The target is ribosomal RNA small subunit methyltransferase D from Annandia.

Target sequence: MKNNKIHIISGKFYKRKLLLINNKQMKPTTNFMRKTLFNWLKNNLKNYICLDCFAGSGVLGLESLSHNAKKIIFIENNYNSIKKLKKNISFLKIKKNKIIYNNTLDWLMHFGNPQNIVFIDPPFKDLDIFLIEKLIFILEKYNWLKSGSFIYIEHSYYKKIIIPKNFLLYKKKKKKSIYNLYIKN

Starting minibinder: SQEIADFYFEYFQYYYPDPTEADYEEFKEMLEDVVEMYKESGASPEVVRAREEGAREALRLARELLQ

Predicted structure:
């Protein structure tokens, strides 16, 4: 079995290694983009409650804890990904987390607690623009967002996503994909 | 395509609770842009048709909410 590894880019877990999913259909956020995203968040997530909607091996959510996030909820529907996530959490000795083994949209369809940041990096980003639009709507409708919440979205460069008018584009980066950070009014 | 129509109609009701003709035209342009994106991206005829039919039905329902 081929294991890909990645490391925490910055913060209190700097250089700690993480196990990745060995699945060609799932692409982890690059080192460049993780560094960029957390720079946009000013490298400090103190008191942040974070939601990682398509956690994979947990790279984004774990990086947020490295920047002092208060709590992270991981949602992932792939069993092998969950196993890798649990190993990474154990390796880092992290206690401030919740792991949800479920379909993201199905689990979020209940009245929730507002999150300070939601990471939306689905494994189907070339084919699932409609999924992202539905997810944002569910997050709004079921109280997973509040004024000042951030939503991070990674999607294909040539794809257009309907974003509700009450979200303001805060930061954007274009490479092979489009990386957007929105803030809810 | 019924799933698509149901979603966009619920979206319209949620974000445009007291819709004007201008709101409808904005919504229509948004949906048309998304459909065009699917066509330009080379999506299969079945996918394009489903998106077109969903958008058309959502717009039909949305128009019924106008004064």
């Amino acid at each position: 079995m081929k294991n890909n590894k990645i490391h925490i880019i910055s913060g209190k877990f700097y250089k700690r290694k993480l196990l990745l999913i060995n699945n060609k259909q799932m692409k982890p956020t690059t080192n460049f983009m993780r560094k960029t995203l957390f720079n946009w968040l000013k490298n400090n997530l103190k008191n942040y409650i974070c939601l990682d909607c398509f956690a994979g091996s947990g790279v984004l959510g774990l990086e947020s804890l490295s920047h002092n996030a208060k709590k992270i909820i991981f949602i992932e529907n792939n069993y092998n990904s969950i196993k890798k996530l649990k190993k990474n959490i154990s390796f880092l000795k992290i206690k401030k987390n919740k792991i949800i083994y479920n379909n993201t949209l199905d689990w979020l369809m209940h009245f929730g607690n507002p999150q300070n940041i939601v990471f939306i990096d689905p494994p189907f980003k070339d084919l699932d623009i409609f999924l992202i639009e539905k997810l944002i709507f569910i997050l709004e409708k079921y109280n997973w967002l509040k004024s000042g919440s951030f939503i991070y979205i990674e999607h294909s460069y040539y794809k257009k996503i309907i974003i509700p008018k009450n979200f303001l584009l805060y930061k954007k980066k274009k490479k092979k994909s489009i990386y957007n950070l929105y803030i809810k009014n | 395509s019924q799933e698509i129509a149901d979603f966009y109609f619920e979206y319209f009701q949620y974000y445009y609770p007291d819709p004007t003709e201008a709101d409808y035209e904005e919504f229509k342009e948004m949906l048309e842009d998304v459909v065009e994106m699917y066509k330009e991206s080379g999506a299969s005829p079945e996918v394009v048709r489903a998106r077109e039919e969903g958008a058309r039905e959502a717009l039909r329902l949305a128009r019924e909410l106008l004064q």

Every structure and binding outcome described here was computed rather than measured.

Once the binder's Glu40 was changed to Arg, the predicted interaction with the target stayed about the same. Neither side chain made steady contact from this spot on helix 2, which probably explains why reversing the charge mattered so little. The starting sequence remained the best design so far.

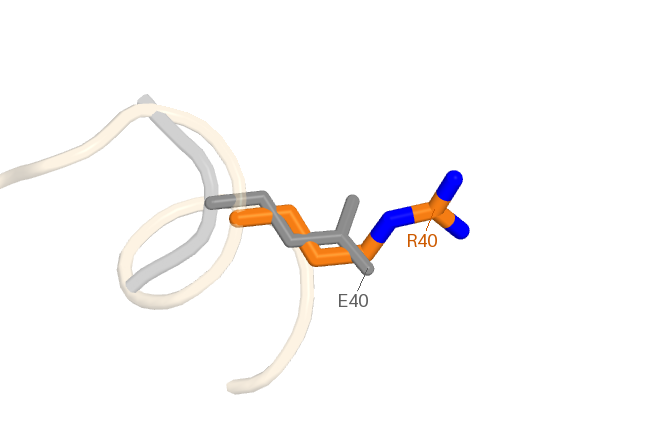
Glu40 to Arg, with the old side chain in gray and the new one in orange; target residues, blue in these close-ups, are too distant to appear here. Only one of the repeated predictions is pictured each time, with dashes for its possible hydrogen bonds; the text goes by what most predictions agree on, which may be fewer bonds.

When it came to Phe7 to Tyr together with Tyr8 to Phe, predicted binding got far worse, and the binder could no longer be placed reliably on the target. On helix 1, Phe7 had nestled against the target's Phe130, Glu133, Lys134 and Phe137. Tyr8 had touched the target's Phe130 and Ile162 and hydrogen-bonded to its Glu133. The pair added a hydroxyl at a snug site and removed one that had a partner, and either change could have been costly. Both were dropped.

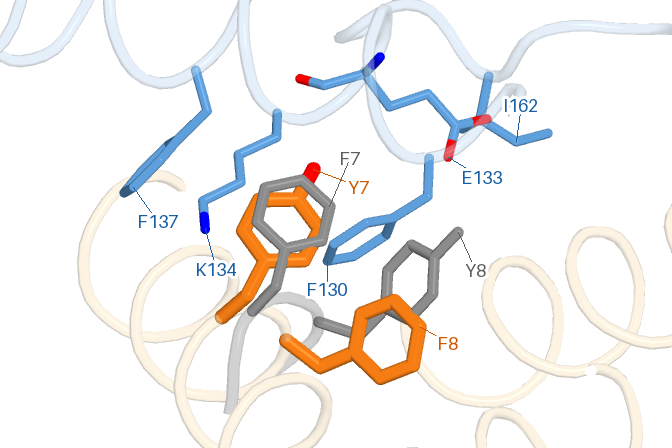
Phe7 to Tyr and Tyr8 to Phe, with target residues Phe130, Glu133, Lys134, Phe137 and Ile162.

The next design combined Tyr11 to Lys with Tyr15 to Lys, and the predicted verdict was strongly destabilizing for binding. No dependable arrangement of the complex emerged. Tyr11 had rested on the target's Ile162, while Tyr15 had covered its Phe137 and Pro164 and hydrogen-bonded to its Glu140. Charged, flexible lysines were probably poor replacements for rings on this largely hydrophobic surface, though their separate effects were unknown. The tyrosines stayed.

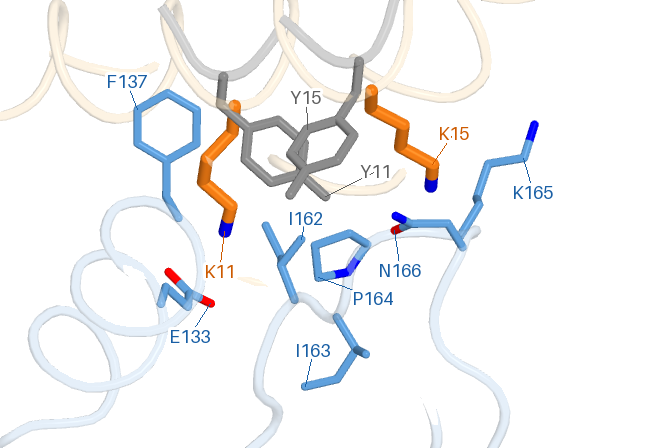
Tyr11 to Lys and Tyr15 to Lys overlaid on the earlier design's pose, near target residues including Phe137, Ile162 and Pro164.

In models of the complex, the variant with Tyr15 to His and Leu31 to Lys bound far less favorably than the best design so far, and its position was uncertain. Histidine is smaller and more polar than tyrosine, so it may have covered the target's Phe137 and Pro164 poorly. Leu31, on helix 2, had no steady target contact, but a charge there might have disturbed the binder's own packing. Neither substitution was kept.

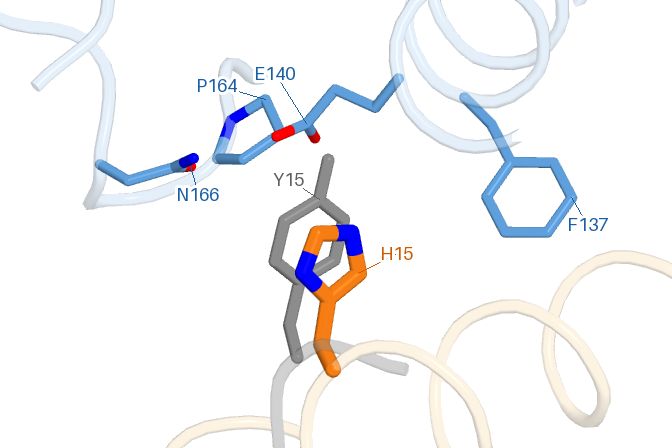
Tyr15 to His, with target residues Phe137, Glu140, Pro164 and Asn166.

Following Tyr14 to Glu, the target was predicted to be bound far more weakly, with no convincing docked position. Tyr14 had lain against the target's Phe137. Glutamate took away that aromatic contact and put a negative charge near the target's Glu140, both plausible reasons for the decline. Tyr14 was retained.

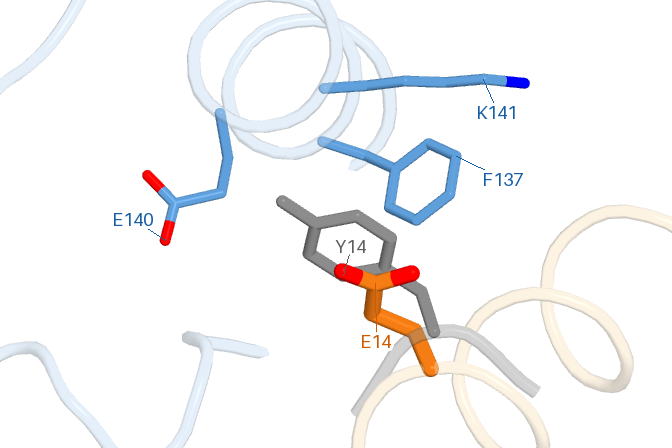
Tyr14 to Glu, with target residues Phe137, Glu140 and Lys141.

Once Phe7 to Glu and Glu10 to Met were made, the modelled interaction was severely undermined, leaving the binding mode unresolved. The first replaced a central ring with an acid beside the target's Phe130, Phe137 and Glu133. The second removed a residue that had leaned on the target's Phe137 and formed a salt bridge with its Lys141. Burying a charge and losing an ion pair could each have hurt, and both substitutions were discarded.

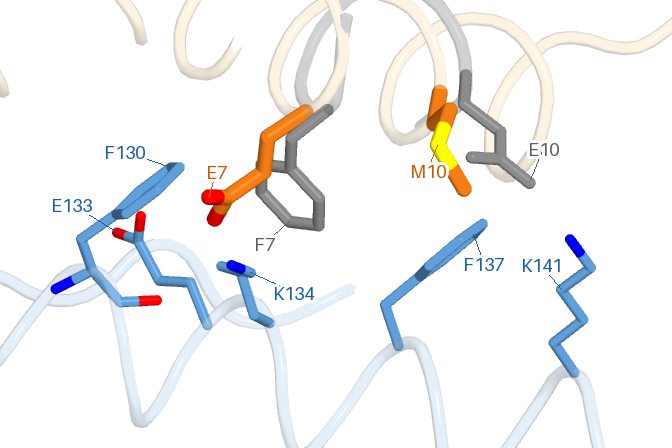
Phe7 to Glu and Glu10 to Met overlaid on the earlier design's pose, with target residues Phe130, Glu133, Lys134, Phe137 and Lys141.

As for Val34 to Arg, predicted binding got worse. From helix 2, valine had touched the target's Ile162. Arginine kept that contact, reached the target's Ile129 and formed a salt bridge with its Glu133, but the binder's Tyr11 lost its hold on Ile162. The new contacts may not have repaid the cost of fitting a long, charged side chain among hydrophobic ones. Val34 stayed.

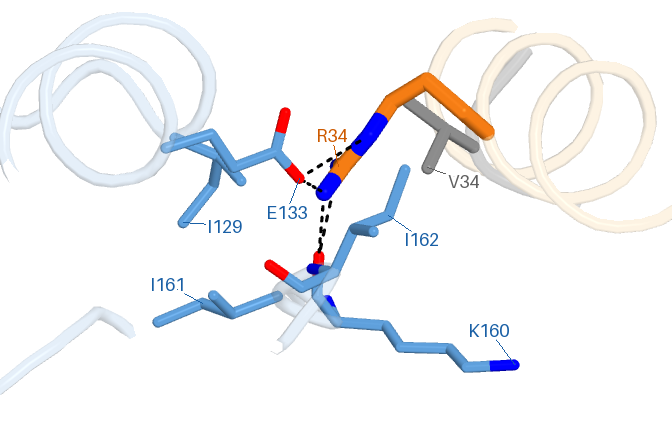
Val34 to Arg, with target residues including Ile129, Glu133 and Ile162.

Another design changed Tyr11 to Leu, and the computed verdict was roughly neutral. Leucine only grazed the target's Phe137 and Ile162. The binder's Tyr15 lost its contact with Phe137 and its hydrogen bond to the target's Glu140, while binder residues Tyr8, Tyr15 and Tyr16 picked up contacts with the target's Glu133, Ile163 and Lys165, respectively. Gains and losses seemed to cancel, and the starting sequence was still the best design so far.

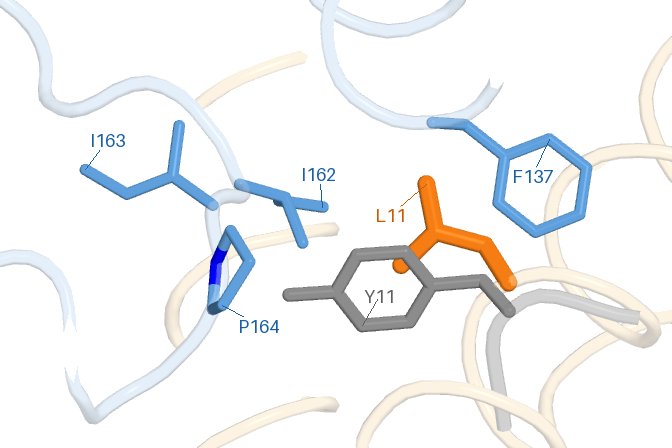
Tyr11 to Leu, with target residues Phe137, Ile162, Ile163 and Pro164.

In the modelled complex, the Tyr11 to Trp variant bound more favorably than the best design so far. Where tyrosine had packed against only the target's Ile162, tryptophan also reached its Phe137 and Pro164, and the binder's Tyr8 settled more closely against the target's Glu133. The broad indole ring appeared to span the space between the target's helix and its neighboring loop. Trp11 was carried forward.

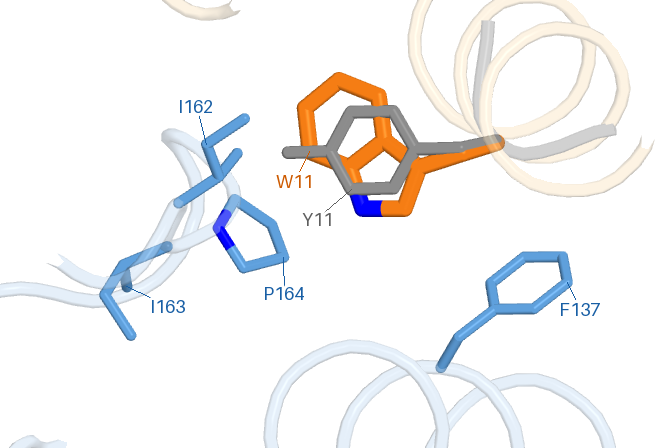
Tyr11 to Trp, with target residues Phe137, Ile162, Ile163 and Pro164.

Following Tyr15 to Phe, the target was predicted to be bound about as well as by the Trp11 design. Phenylalanine gave up the hydrogen bond to the target's Glu140 but lay against that residue and still covered Phe137 and Pro164. The binder's Trp11 gained contacts with the target's Ile136 and Ile163, and its Tyr14 hydrogen-bonded to the Glu140 backbone. The hydroxyl thus seemed dispensable with the ring in place, but the substitution was not adopted.

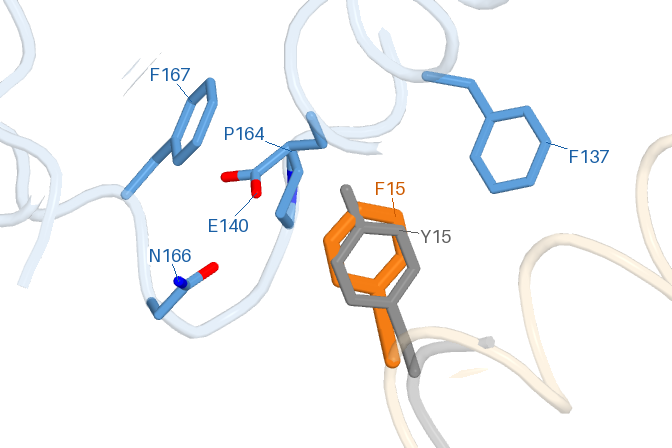
Tyr15 to Phe, with target residues including Phe137, Glu140 and Pro164.

Once Arg51 was changed to Pro, the predicted interaction was weakened. Arginine had reached from helix 3 to the target's Phe130, whereas proline made no steady contact. The binder's Val34 gained a contact with Phe130, but its Phe7 lost one, and the Glu3 salt bridge to target Lys134 and the Tyr8 hydrogen bond to target Glu133 both disappeared. Proline tends to disrupt helices, so a shift in the fold may have spread the damage. Arg51 was kept.

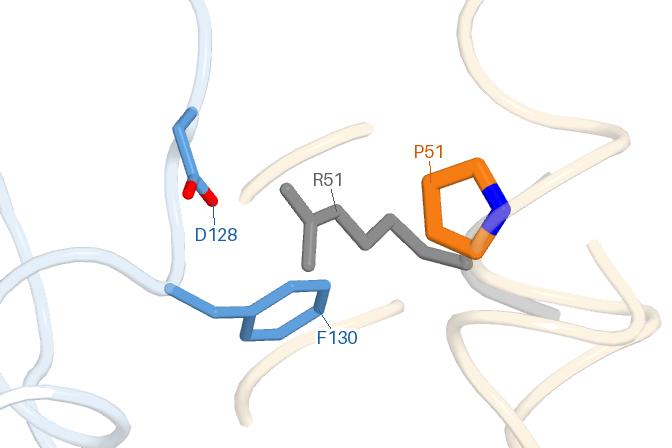
Arg51 to Pro, with target residues Asp128 and Phe130.

When it came to Glu3 to Thr plus Tyr15 to Met, predicted binding got far worse, and no trustworthy placement was found. Threonine could not reproduce the salt bridge from Glu3 to the target's Lys134, and methionine offered no flat ring for the target's Phe137 and Pro164. Either loss might have been responsible, and neither substitution went forward.

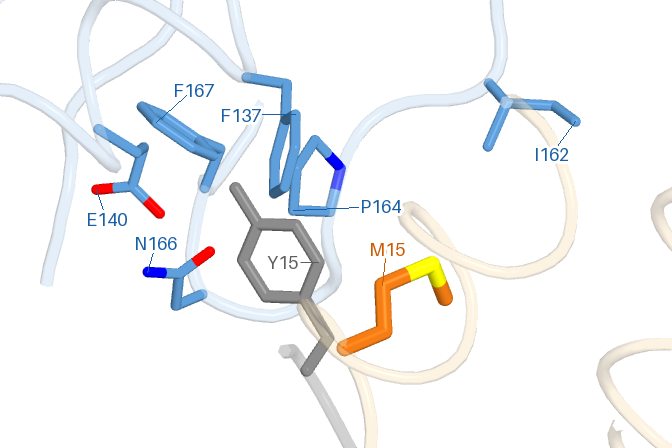
Tyr15 to Met overlaid on the earlier design's pose, with target residues including Phe137, Glu140 and Pro164.

The next design paired Met37 to Gly with Val47 to Thr, and the predicted verdict was stabilizing for binding. Met37, on helix 2, had pressed against the target's Ile129, Lys159 and Lys160, while glycine merely brushed Tyr158, Lys159 and Lys160. Position 47, on helix 3, made no steady contact either way. The binder's Tyr38 gained a hydrogen bond to the target's Asp128, and its Arg51 came away from the target's Phe130. Removing bulk may have let helix 2 sit differently, but the contacts did not fully explain the gain, and neither substitution was tried alone. Both joined Trp11 in the best design so far.

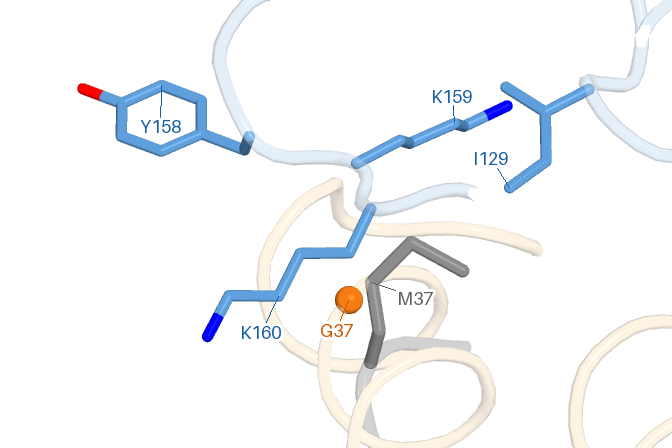
Met37 to Gly, with target residues Ile129, Tyr158, Lys159 and Lys160.

In models of the complex, the Leu31 to Lys variant bound less favorably than the best design so far. Leu31 by now touched the target's Ile162, and lysine did too. However, the binder's Tyr8 lost contact with Ile162, and its Tyr38 with the target's Ile129. The charge may have unsettled the packing that held those rings in place, so leucine stayed.

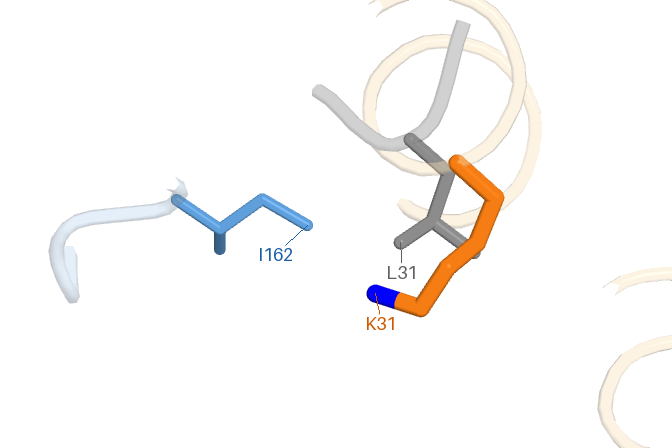
Leu31 to Lys, with target residue Ile162.

Following Ile4 to Val, the target was predicted to be bound about as well as before. Both branched side chains rested on the target's Phe130, suggesting that the extra carbon added little. Ile4 was retained.

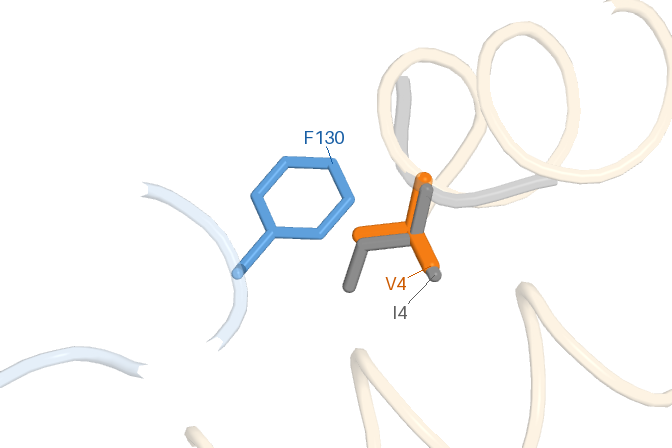
Ile4 to Val, with target residue Phe130.

The best design overall carried Tyr11 to Trp, Met37 to Gly and Val47 to Thr. It was predicted to bind far better than the starting design, with a confidently modelled interface.

Final sequence: SQEIADFYFEWFQYYYPDPTEADYEEFKEMLEDVVEGYKESGASPETVRAREEGAREALRLARELLQ

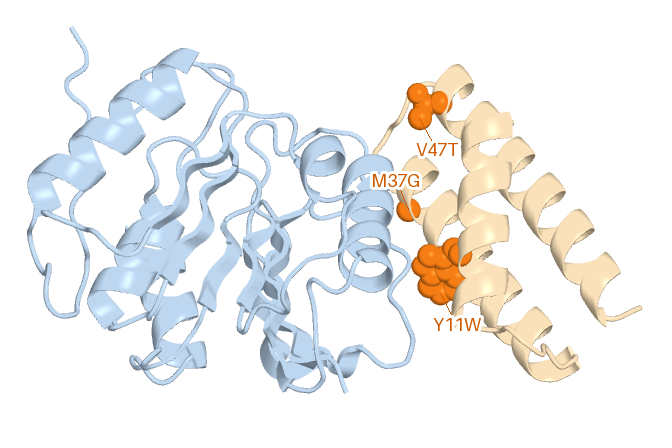
The final complex, with the target in pale blue, the binder in pale orange and the side chains that differ from the start as orange spheres.

For this target, the predictions favored an aromatic face on binder helix 1, covering the target's Phe130, Phe137, Ile162 and Pro164. That meant Phe7, Tyr8 and Tyr14, tryptophan at position 11, and tyrosine or phenylalanine at 15, with either isoleucine or valine at 4. At the edges, the binder's Glu3 and Glu10 paired with the target's Lys134 and Lys141, although neither was tested alone.

On helix 2, the predictions favored hydrophobic Leu31 and Val34 against the target's Ile162. Gly37 was favored in combination with Thr47, in a design where the binder's Tyr38 and Arg51 both engaged the target's Asp128. The models argued against proline at binder position 51 and against charges on the hydrophobic face, even one that gained a salt bridge.